The site considered here, on an SRPBCC domain-containing protein from Planctomycetaceae, posed a problem of mixed chemistry. Greasy side chains lay beside loops with acidic residues and polar backbone groups. Burying greasy surface generally favors association, but burying a polar group carries a cost unless a new partner replaces the lost water.

Target sequence: MNQGVNMPDKQMIDIRGAQCELSVTIEASRQRVWRALNDQLSSWWLPVFHMLGPDSIVTLEPWAGGRLYEKCGNDELLWYTVLAVTPEKSLSMVGYCTPDFGGPMTTMLVAKLSSSGEFTTLSITDAMYDHVTDAQVESLKAGWTLLFTDGLKASLEGGTN

Starting binder, a 63-residue minibinder: EKKMLSSKDMREVVEEYYKEARETGNPGNPFFKAERLAEIAEDYGFDKEEVTKVWWEIKKEYR

Co-folded model of the target and the binder:
């Protein structure tokens, strides 16, 4: 009797949508914050957030269709594709995570700047869907908060330019 | 100042995490990595930047 190879059972995975929000208030002008976000990422991008190596360069191309990407030698990683930019005001980006990066997942990140006196507030909305768990949402919020406080905020408030 | 805080050294602890993360497909996810390495540093009294450097050395060896 010939035992043929059975087709694998179809494995269905529930998908979800989620959103997290955070903000960081920085004692710097909106122009300084914008420049740090767009021109100076590698100066404040925390070591733990370098995916390709400690000497990688993280670059933002601040125009529609541009990239937020990391490069180390011949290795490259696309963090986000830029969807919209309003200089000194807002940046919208979309990113994709494959399973080996905690996906499959699509994330849509909107960063907005607002000023009040000598302070700028950076507001982040990170919306995500597909393979999204509560732990991933918490990790994304905690990670962005860490990066923008210990990285960006600390750099702008403690450093010289 | 750092103390010797456990029967395991930093390399052993970080490598255990790296191997587990590699089996689950998440060794390079920066958000999980950042949180997990911070937990390791706190639990064992290691310096967070040193833990991160050890992670990079381990990753390089497994590549």
């Amino acid at each position: 009797m010939n035992q043929g190879v059975n087709m694998p059972d179809k494995q269905m995975i529930d998908i979800r949508g989620a959103q997290c929000e955070l903000s960081v208030t920085i004692e710097a002008s909106r122009q300084r914050v914008w420049r740090a976000l767009n021109d100076q990422l590698s100066s404040w991008w925390l070591p733990v957030f370098h995916m390709l190596g400690p000497d990688s360069i993280v670059t933002l191309e601040p125009w529609a269709g541009g990239r937020l990407y990391e490069k180390c030698g011949n290795d490259e990683l696309l963090w986000y594709t830029v969807l919209a930019v309003t200089p000194e005001k807002s940046l919208s980006m979309v990113g994709y995570c494959t399973p080996d990066f905690g996906g499959p997942m699509t994330t849509m990140l909107v960063a907005k700047l607002s000023s009040s006196g000598e302070f700028t507030t950076l507001s982040i909305t990170d919306a995500m869907y597909d393979h999204v768990t509560d732990a991933q949402v918490e990790s994304l919020k905690a990670g962005w908060t860490l990066l923008f406080t210990d990285g960006l905020k600390a750099s702008l408030e403690g450093g010289t330019n | 100042e750092k103390k010797m805080l456990s029967s395991k050294d930093m390399r052993e602890v970080v490598e255990e995490y790296y191997k587990e993360a590699r089996e689950t497909g998440n060794p390079g996810n920066p958000f999980f990595k950042a949180e997990r390495l911070a937990e390791i540093a706190e639990d064992y009294g290691f310096d967070k930047e040193e833990v991160t450097k050890v992670w990079w050395e381990i990753k390089k060896e497994y590549r």

All structures and outcomes below came from computational prediction, and none was measured in an experiment. The starting design had no reliably modelled position on the target. Edits always refer to binder residues.

## Variant 1: G25H and A34F

With G25H in the loop before binder helix 2 and A34F within that helix, predicted binding was weaker than for the start. Both edits put rings where there had been little or no side chain. Neither design docked convincingly, so contacts could not explain the loss, and the start remained the best design so far.

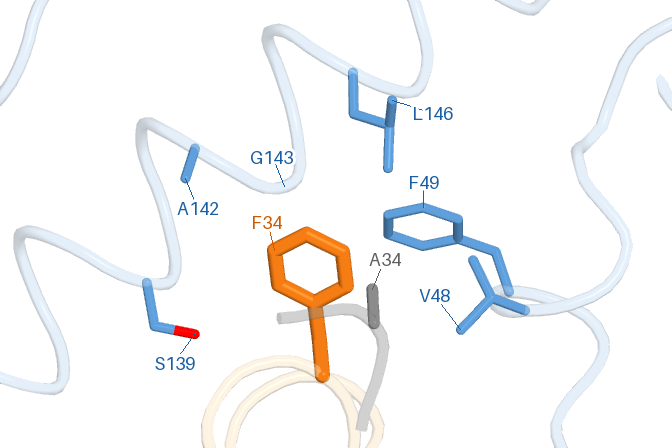
A34F near target V48, F49 and L146, with the old side chain gray, the new one orange and target residues blue, as in all close-ups. Each close-up shows one of several predicted models, with close polar atoms joined by dashes; a bond that most other predictions lack is treated as absent in the text.

## Variant 2: F31Y and R63H

The pairing of F31Y in helix 2 with R63H at the binder's C-terminus was expected to reduce affinity. The first added a hydroxyl to a hydrophobic ring, and the second removed a dependable positive charge. The placement remained uncertain, leaving the cause open, and both edits were dropped.

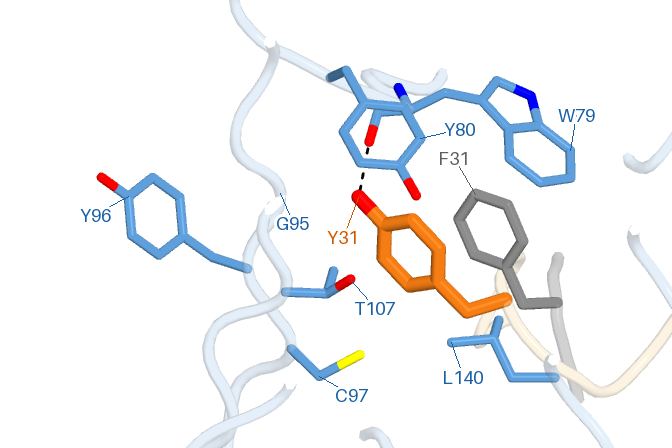
F31Y near target W79, Y96 and L140, with the old binder laid onto the new pose.

## Variant 3: L37I and K48A

L37I in helix 2 and K48A in helix 3 left predicted affinity about the same. One moved a hydrocarbon branch closer to the backbone, while the other cut a charged side chain to a methyl group. No dependable interface emerged, and the start was retained.

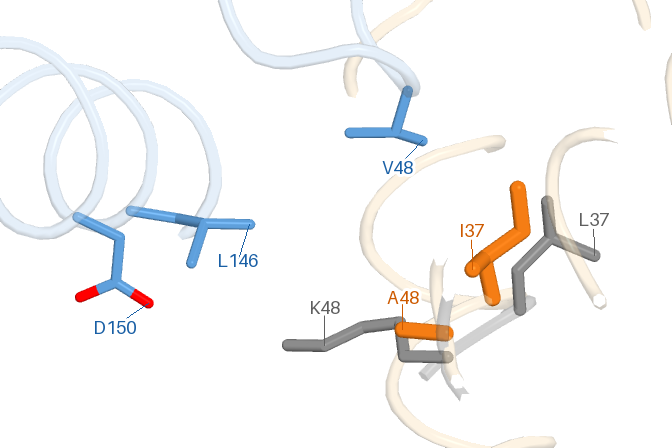
L37I and K48A with target V48, L146 and D150.

## Variant 4: G25H and F31S

G25H, this time with F31S, made the binder less likely to bind, by the model. Serine removed a large hydrophobic surface from helix 2, and histidine restricted the preceding loop. Either might have mattered, but there was no trustworthy pose to consult. Neither edit was kept.

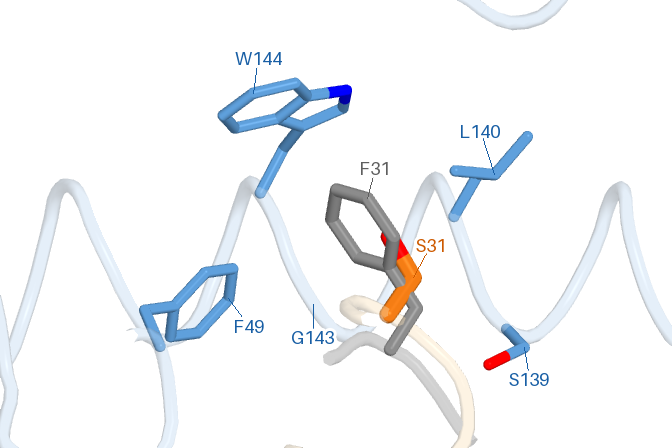
F31S with target F49, L140 and W144.

## Variant 5: N26E and F31M

Predicted binding was essentially unchanged by N26E in the loop and F31M in helix 2. Unlike tyrosine or serine, methionine kept position 31 both sizeable and nonpolar, which may have made it easier to tolerate. The docking was still unresolved, however, and the start stayed in place.

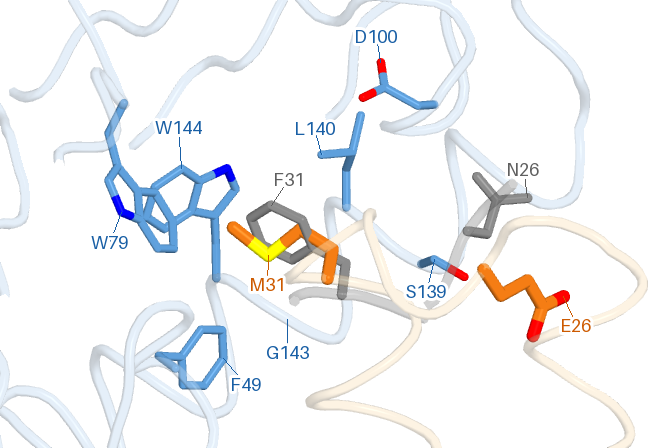
F31M and N26E with target F49, W79, D100 and W144.

## Variant 6: F32V and L37M

The helix 2 edits F32V and L37M made no appreciable difference to predicted affinity. Where the start had offered no reliable contacts, binder V32 now grazed target S139, and binder M37 brushed target V48. Such glancing contacts probably buried too little surface to help, and the edits were not carried forward.

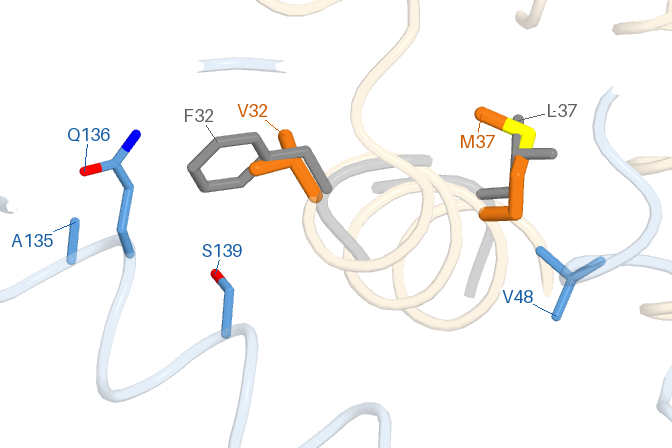
F32V and L37M with target V48, Q136 and S139.

## Variant 7: N29R and W56E

With N29R just before helix 2 and W56E in helix 3, the modelled interaction got weaker. A small neutral amide had become a long cation, and a broad aromatic ring had become an acid. The model settled on no binding mode that could separate their effects, so both were discarded.

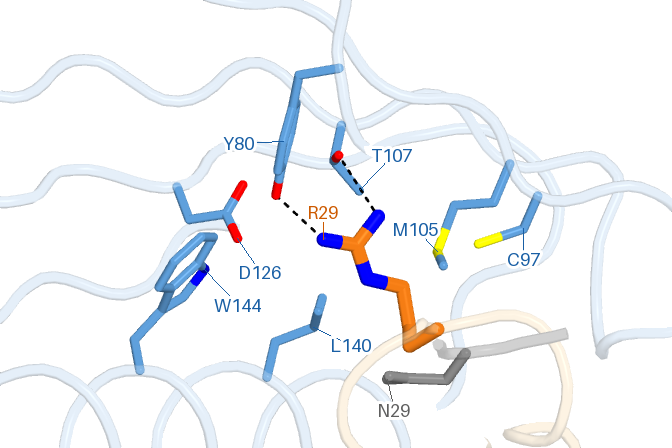
N29R near target Y80, D126 and W144, with the old binder laid onto the new pose.

## Variant 8: L37I and K59M

L37I returned alongside K59M in helix 3, and predicted affinity held roughly level. Methionine preserved much of lysine's reach while removing its charged hydrogen-bond donor. Without a reliable interface before or after, this said little about either position's tolerance in a docked binder. The start remained the best design so far.

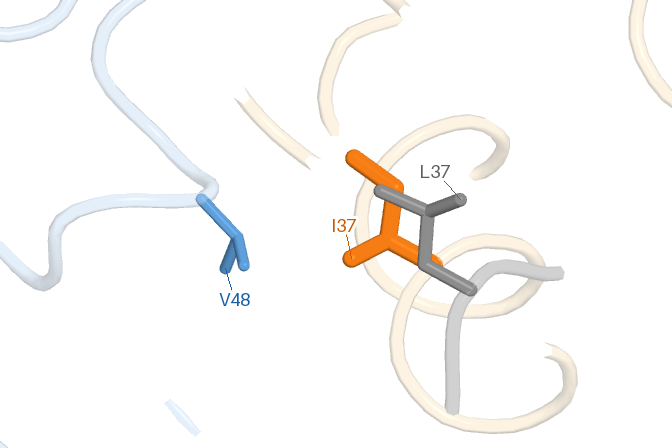
L37I beside target V48.

## Variant 9: F31H and K33L

Predicted affinity decreased when helix 2 received F31H and K33L. Position 31 kept a ring but became more polar, whereas position 33 lost its charge. The pose was again too uncertain to explain the result, and neither edit was adopted.

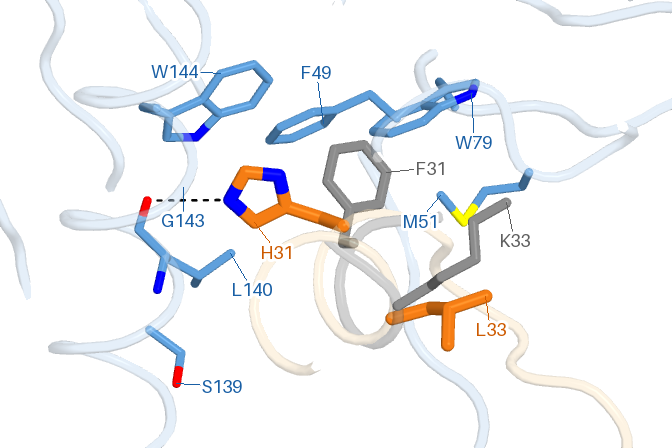
F31H and K33L near target F49, M51 and W144, with the old binder laid onto the new pose.

## Variant 10: N29D and A34V

N29D at the entrance to helix 2 and A34V within it were expected to enhance affinity greatly. A defined interface replaced the uncertain docking of the start. Binder D29 lay against target F101 and G102, while binder V34 packed against target V48 and F49.

Valine plausibly supplied hydrophobic bulk that alanine lacked, without the size of phenylalanine. Aspartate formed no salt bridge with the target, but it often stabilizes the beginning of a helix and may have done so here. Neither edit was tested alone, and both were carried forward in the new best design so far.

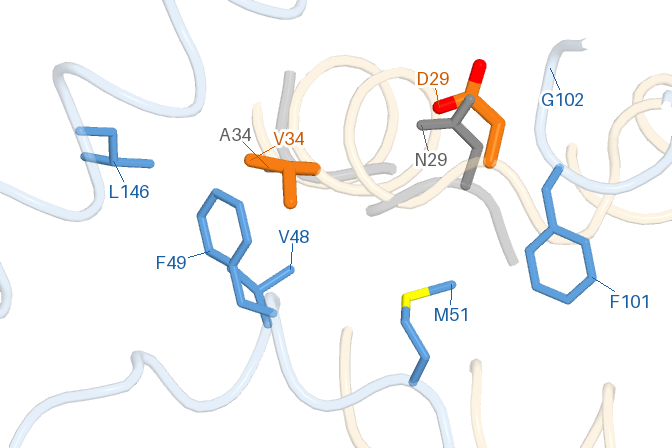
N29D and A34V with target V48, F49, F101 and G102.

## Variant 11: K33V and W56V

After K33V in helix 2 and W56V in helix 3, predicted binding was far weaker than for variant 10. Binder K33 had hydrogen-bonded to the backbone of target V48 and H50 while packing against V48 and M51. Binder W56 had covered target H50, G53 and P54.

With the valines, the model no longer placed the binder reliably. Valine has neither lysine's reach and donor group nor tryptophan's broad face, so either loss could have been responsible. Variant 10 was retained.

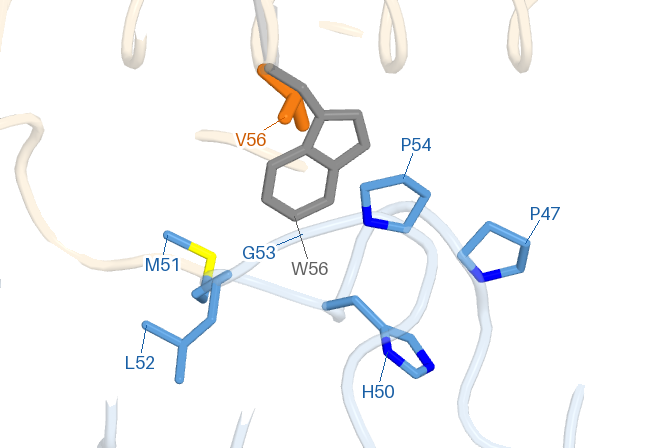
W56V near target H50, G53 and P54, with the variant laid onto the earlier design's pose.

## Variant 12: G28N and K53Y

Predicted affinity increased with G28N in the loop and K53Y in helix 3. Binder G28 had made a backbone-to-backbone hydrogen bond with target D100. Asparagine preserved it, added a side-chain hydrogen bond to D100 and packed against target F101. An amide suits this spot because it can donate a hydrogen bond to an acidic residue.

Binder K53 had made no lasting contact, whereas Y53 rested on target P54, a favorable type of pairing between aromatic and proline rings. Binder K59 also gained a hydrogen bond to the backbone of target M51. Both edits may have contributed, and this became the best design so far.

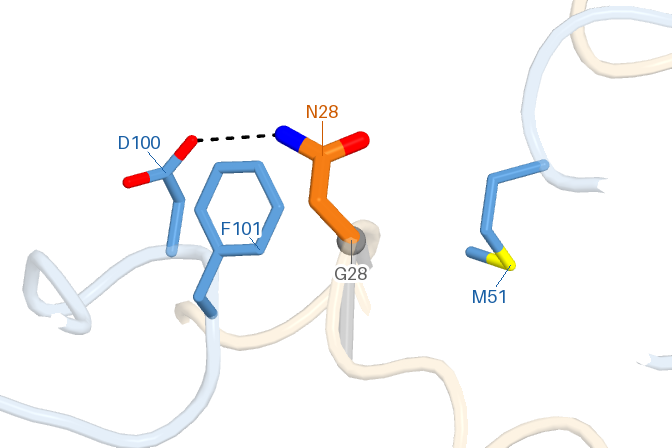
G28N with target M51, D100 and F101.

## Variant 13: P30V and W56F

P30V at the start of helix 2, together with W56F in helix 3, made the modelled interaction stronger than in variant 12. Binder P30 had packed against target M51 and W79, and valine reached F49 as well. Binder W56 had touched target P47, H50, G53 and P54 and hydrogen-bonded to the H50 backbone. Phenylalanine gave up that bond and the P47 contact, but added M51 and L52.

Elsewhere, binder T52 picked up target P47, while binder G25 lost a backbone hydrogen bond with target D100. Better hydrophobic fit apparently outweighed the lost bonds, although the credit could not be divided. Both edits entered the best design so far.

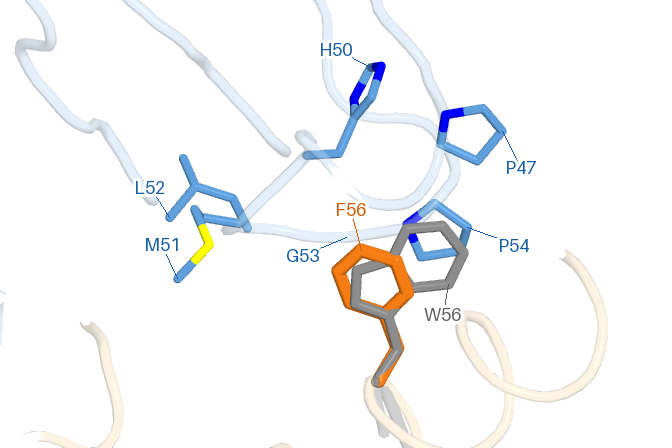
W56F with target H50, M51, L52, G53 and P54.

## Variant 14: K19L and K48I

Combining K19L in helix 1 with K48I in helix 3 was expected to reduce affinity sharply relative to variant 13. Neither lysine had made a persistent target contact. Binder L19 made none either, but I48 packed against target V48, and binder F32 gained target Q136.

Meanwhile, binder P27 lost its packing on target D100, and binder N28 lost both its backbone and side-chain hydrogen bonds to that residue. The binder may have shifted, trading a well-matched loop contact for less useful packing. The edits were rejected.

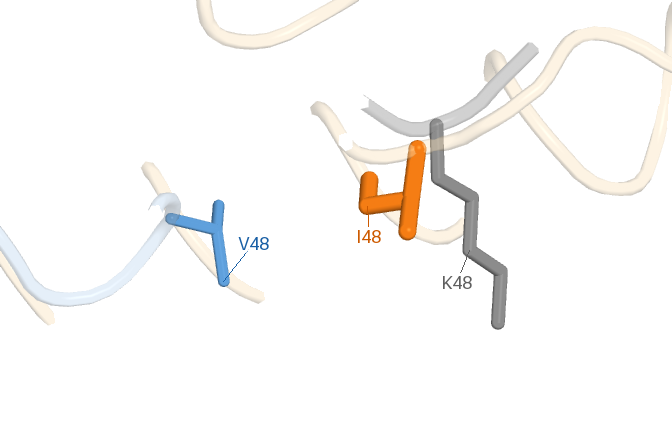
K48I beside target V48.

## Variant 15: V30I and V34T

With V30I and V34T, both in helix 2, the binder was much less likely to bind, by the model. Binder I30 kept target M51 and W79 and gained a backbone hydrogen bond with F101, but lost F49. Binder T34 still packed against target V48 and F49, adding a hydrogen bond to the V48 backbone. Binder F31 gained packing on target M105 and Q136 and a hydrogen bond from its backbone to S139.

Despite these additions, binder P27 and N28 lost the same interactions with target D100 as in variant 14. Extra bulk at position 30 or polarity at 34 may have reseated the helix at the loop's expense. Variant 13 remained the best design so far.

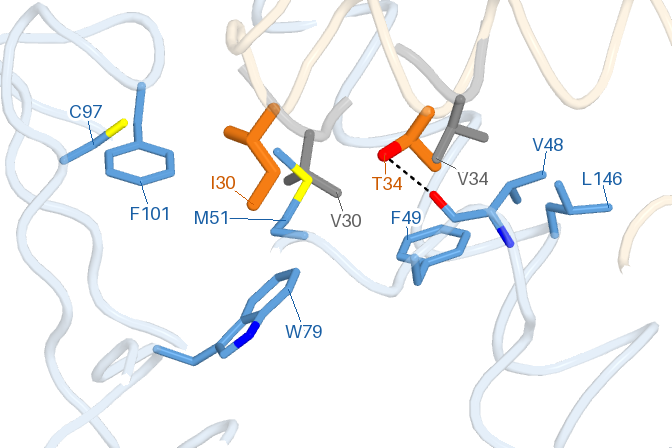
V30I and V34T with target V48, F49, M51, W79 and F101.

## Variant 16: G25N and Y53A

Predicted binding weakened with G25N in the loop and Y53A in helix 3. Binder G25 had only skimmed target P99 and D100, and asparagine made no consistent contact. Alanine lost the packing of binder Y53 on target P54.

That lost ring contact offered a simple explanation. However, every variant replacing G25 had fared worse, so the loop may also have needed glycine's flexibility. Neither edit was kept.

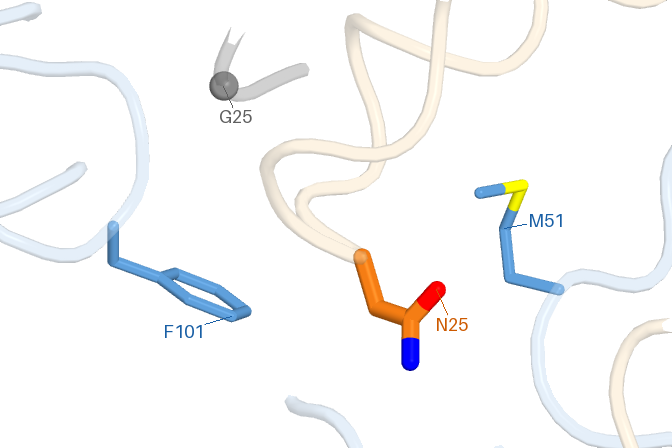
G25N near target M51 and F101, with the old binder laid onto the new pose.

## Variant 17: N28D and F31E

N28D in the loop and F31E in helix 2 caused a large decrease in predicted affinity. Binder N28 had hydrogen-bonded to target D100 and packed on F101. Binder F31 had nestled among target F49, S139, L140, G143 and W144.

The variant had no reliable pose. In the earlier arrangement, aspartate would have faced another acid, and glutamate would have brought charge into a largely nonpolar pocket. Either mismatch could have accounted for the loss, and both edits were discarded.

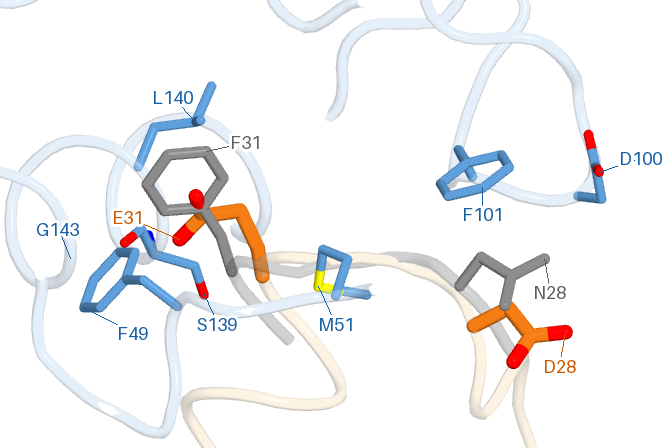
F31E and N28D with target F49, D100, F101 and L140.

## The resulting design

Variant 13 was the best overall, carrying G28N, N29D, P30V, A34V, K53Y and W56F. Its interface was modelled with confidence, and its predicted binding was far stronger than that of the start.

Final sequence: EKKMLSSKDMREVVEEYYKEARETGNPNDVFFKVERLAEIAEDYGFDKEEVTYVWFEIKKEYR

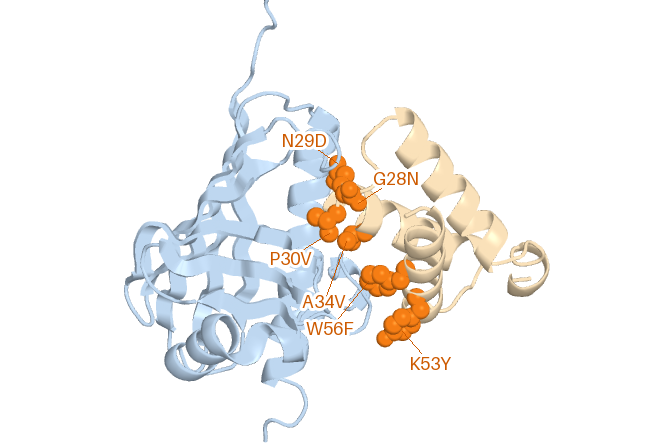
The whole final complex, with the target pale blue, the binder pale orange and the side chains that differ from the start as orange spheres.

## What the predictions favored

Because edits came in pairs, preferences at single positions remained inferences. In binder helix 2, the predictions favored compact hydrophobic valines at 30 and 34, against target V48, F49, M51 and W79, and a large nonpolar side chain at 31, toward L140 and W144. In helix 3, they favored aromatic rings at 53 and 56 over the target loop from H50 to P54.

Polar contacts surrounded this packing. The favored binder loop had an amide at 28 to bond with target D100, and aspartate at 29 beside F101 and G102. Binder K33 and K59 offered long donors to the target backbone between V48 and M51. Binder E35 hydrogen-bonded to target S139 and binder R63 formed a salt bridge with target D75, though the value of neither was isolated.

The predictions argued against polar residues at binder position 31, an acid at 28, replacing G25, and shortening the side chains at 33, 53 or 56 to valine or alanine. They also disfavored new packing or hydrogen bonds gained at the cost of the binder loop's hold on target D100.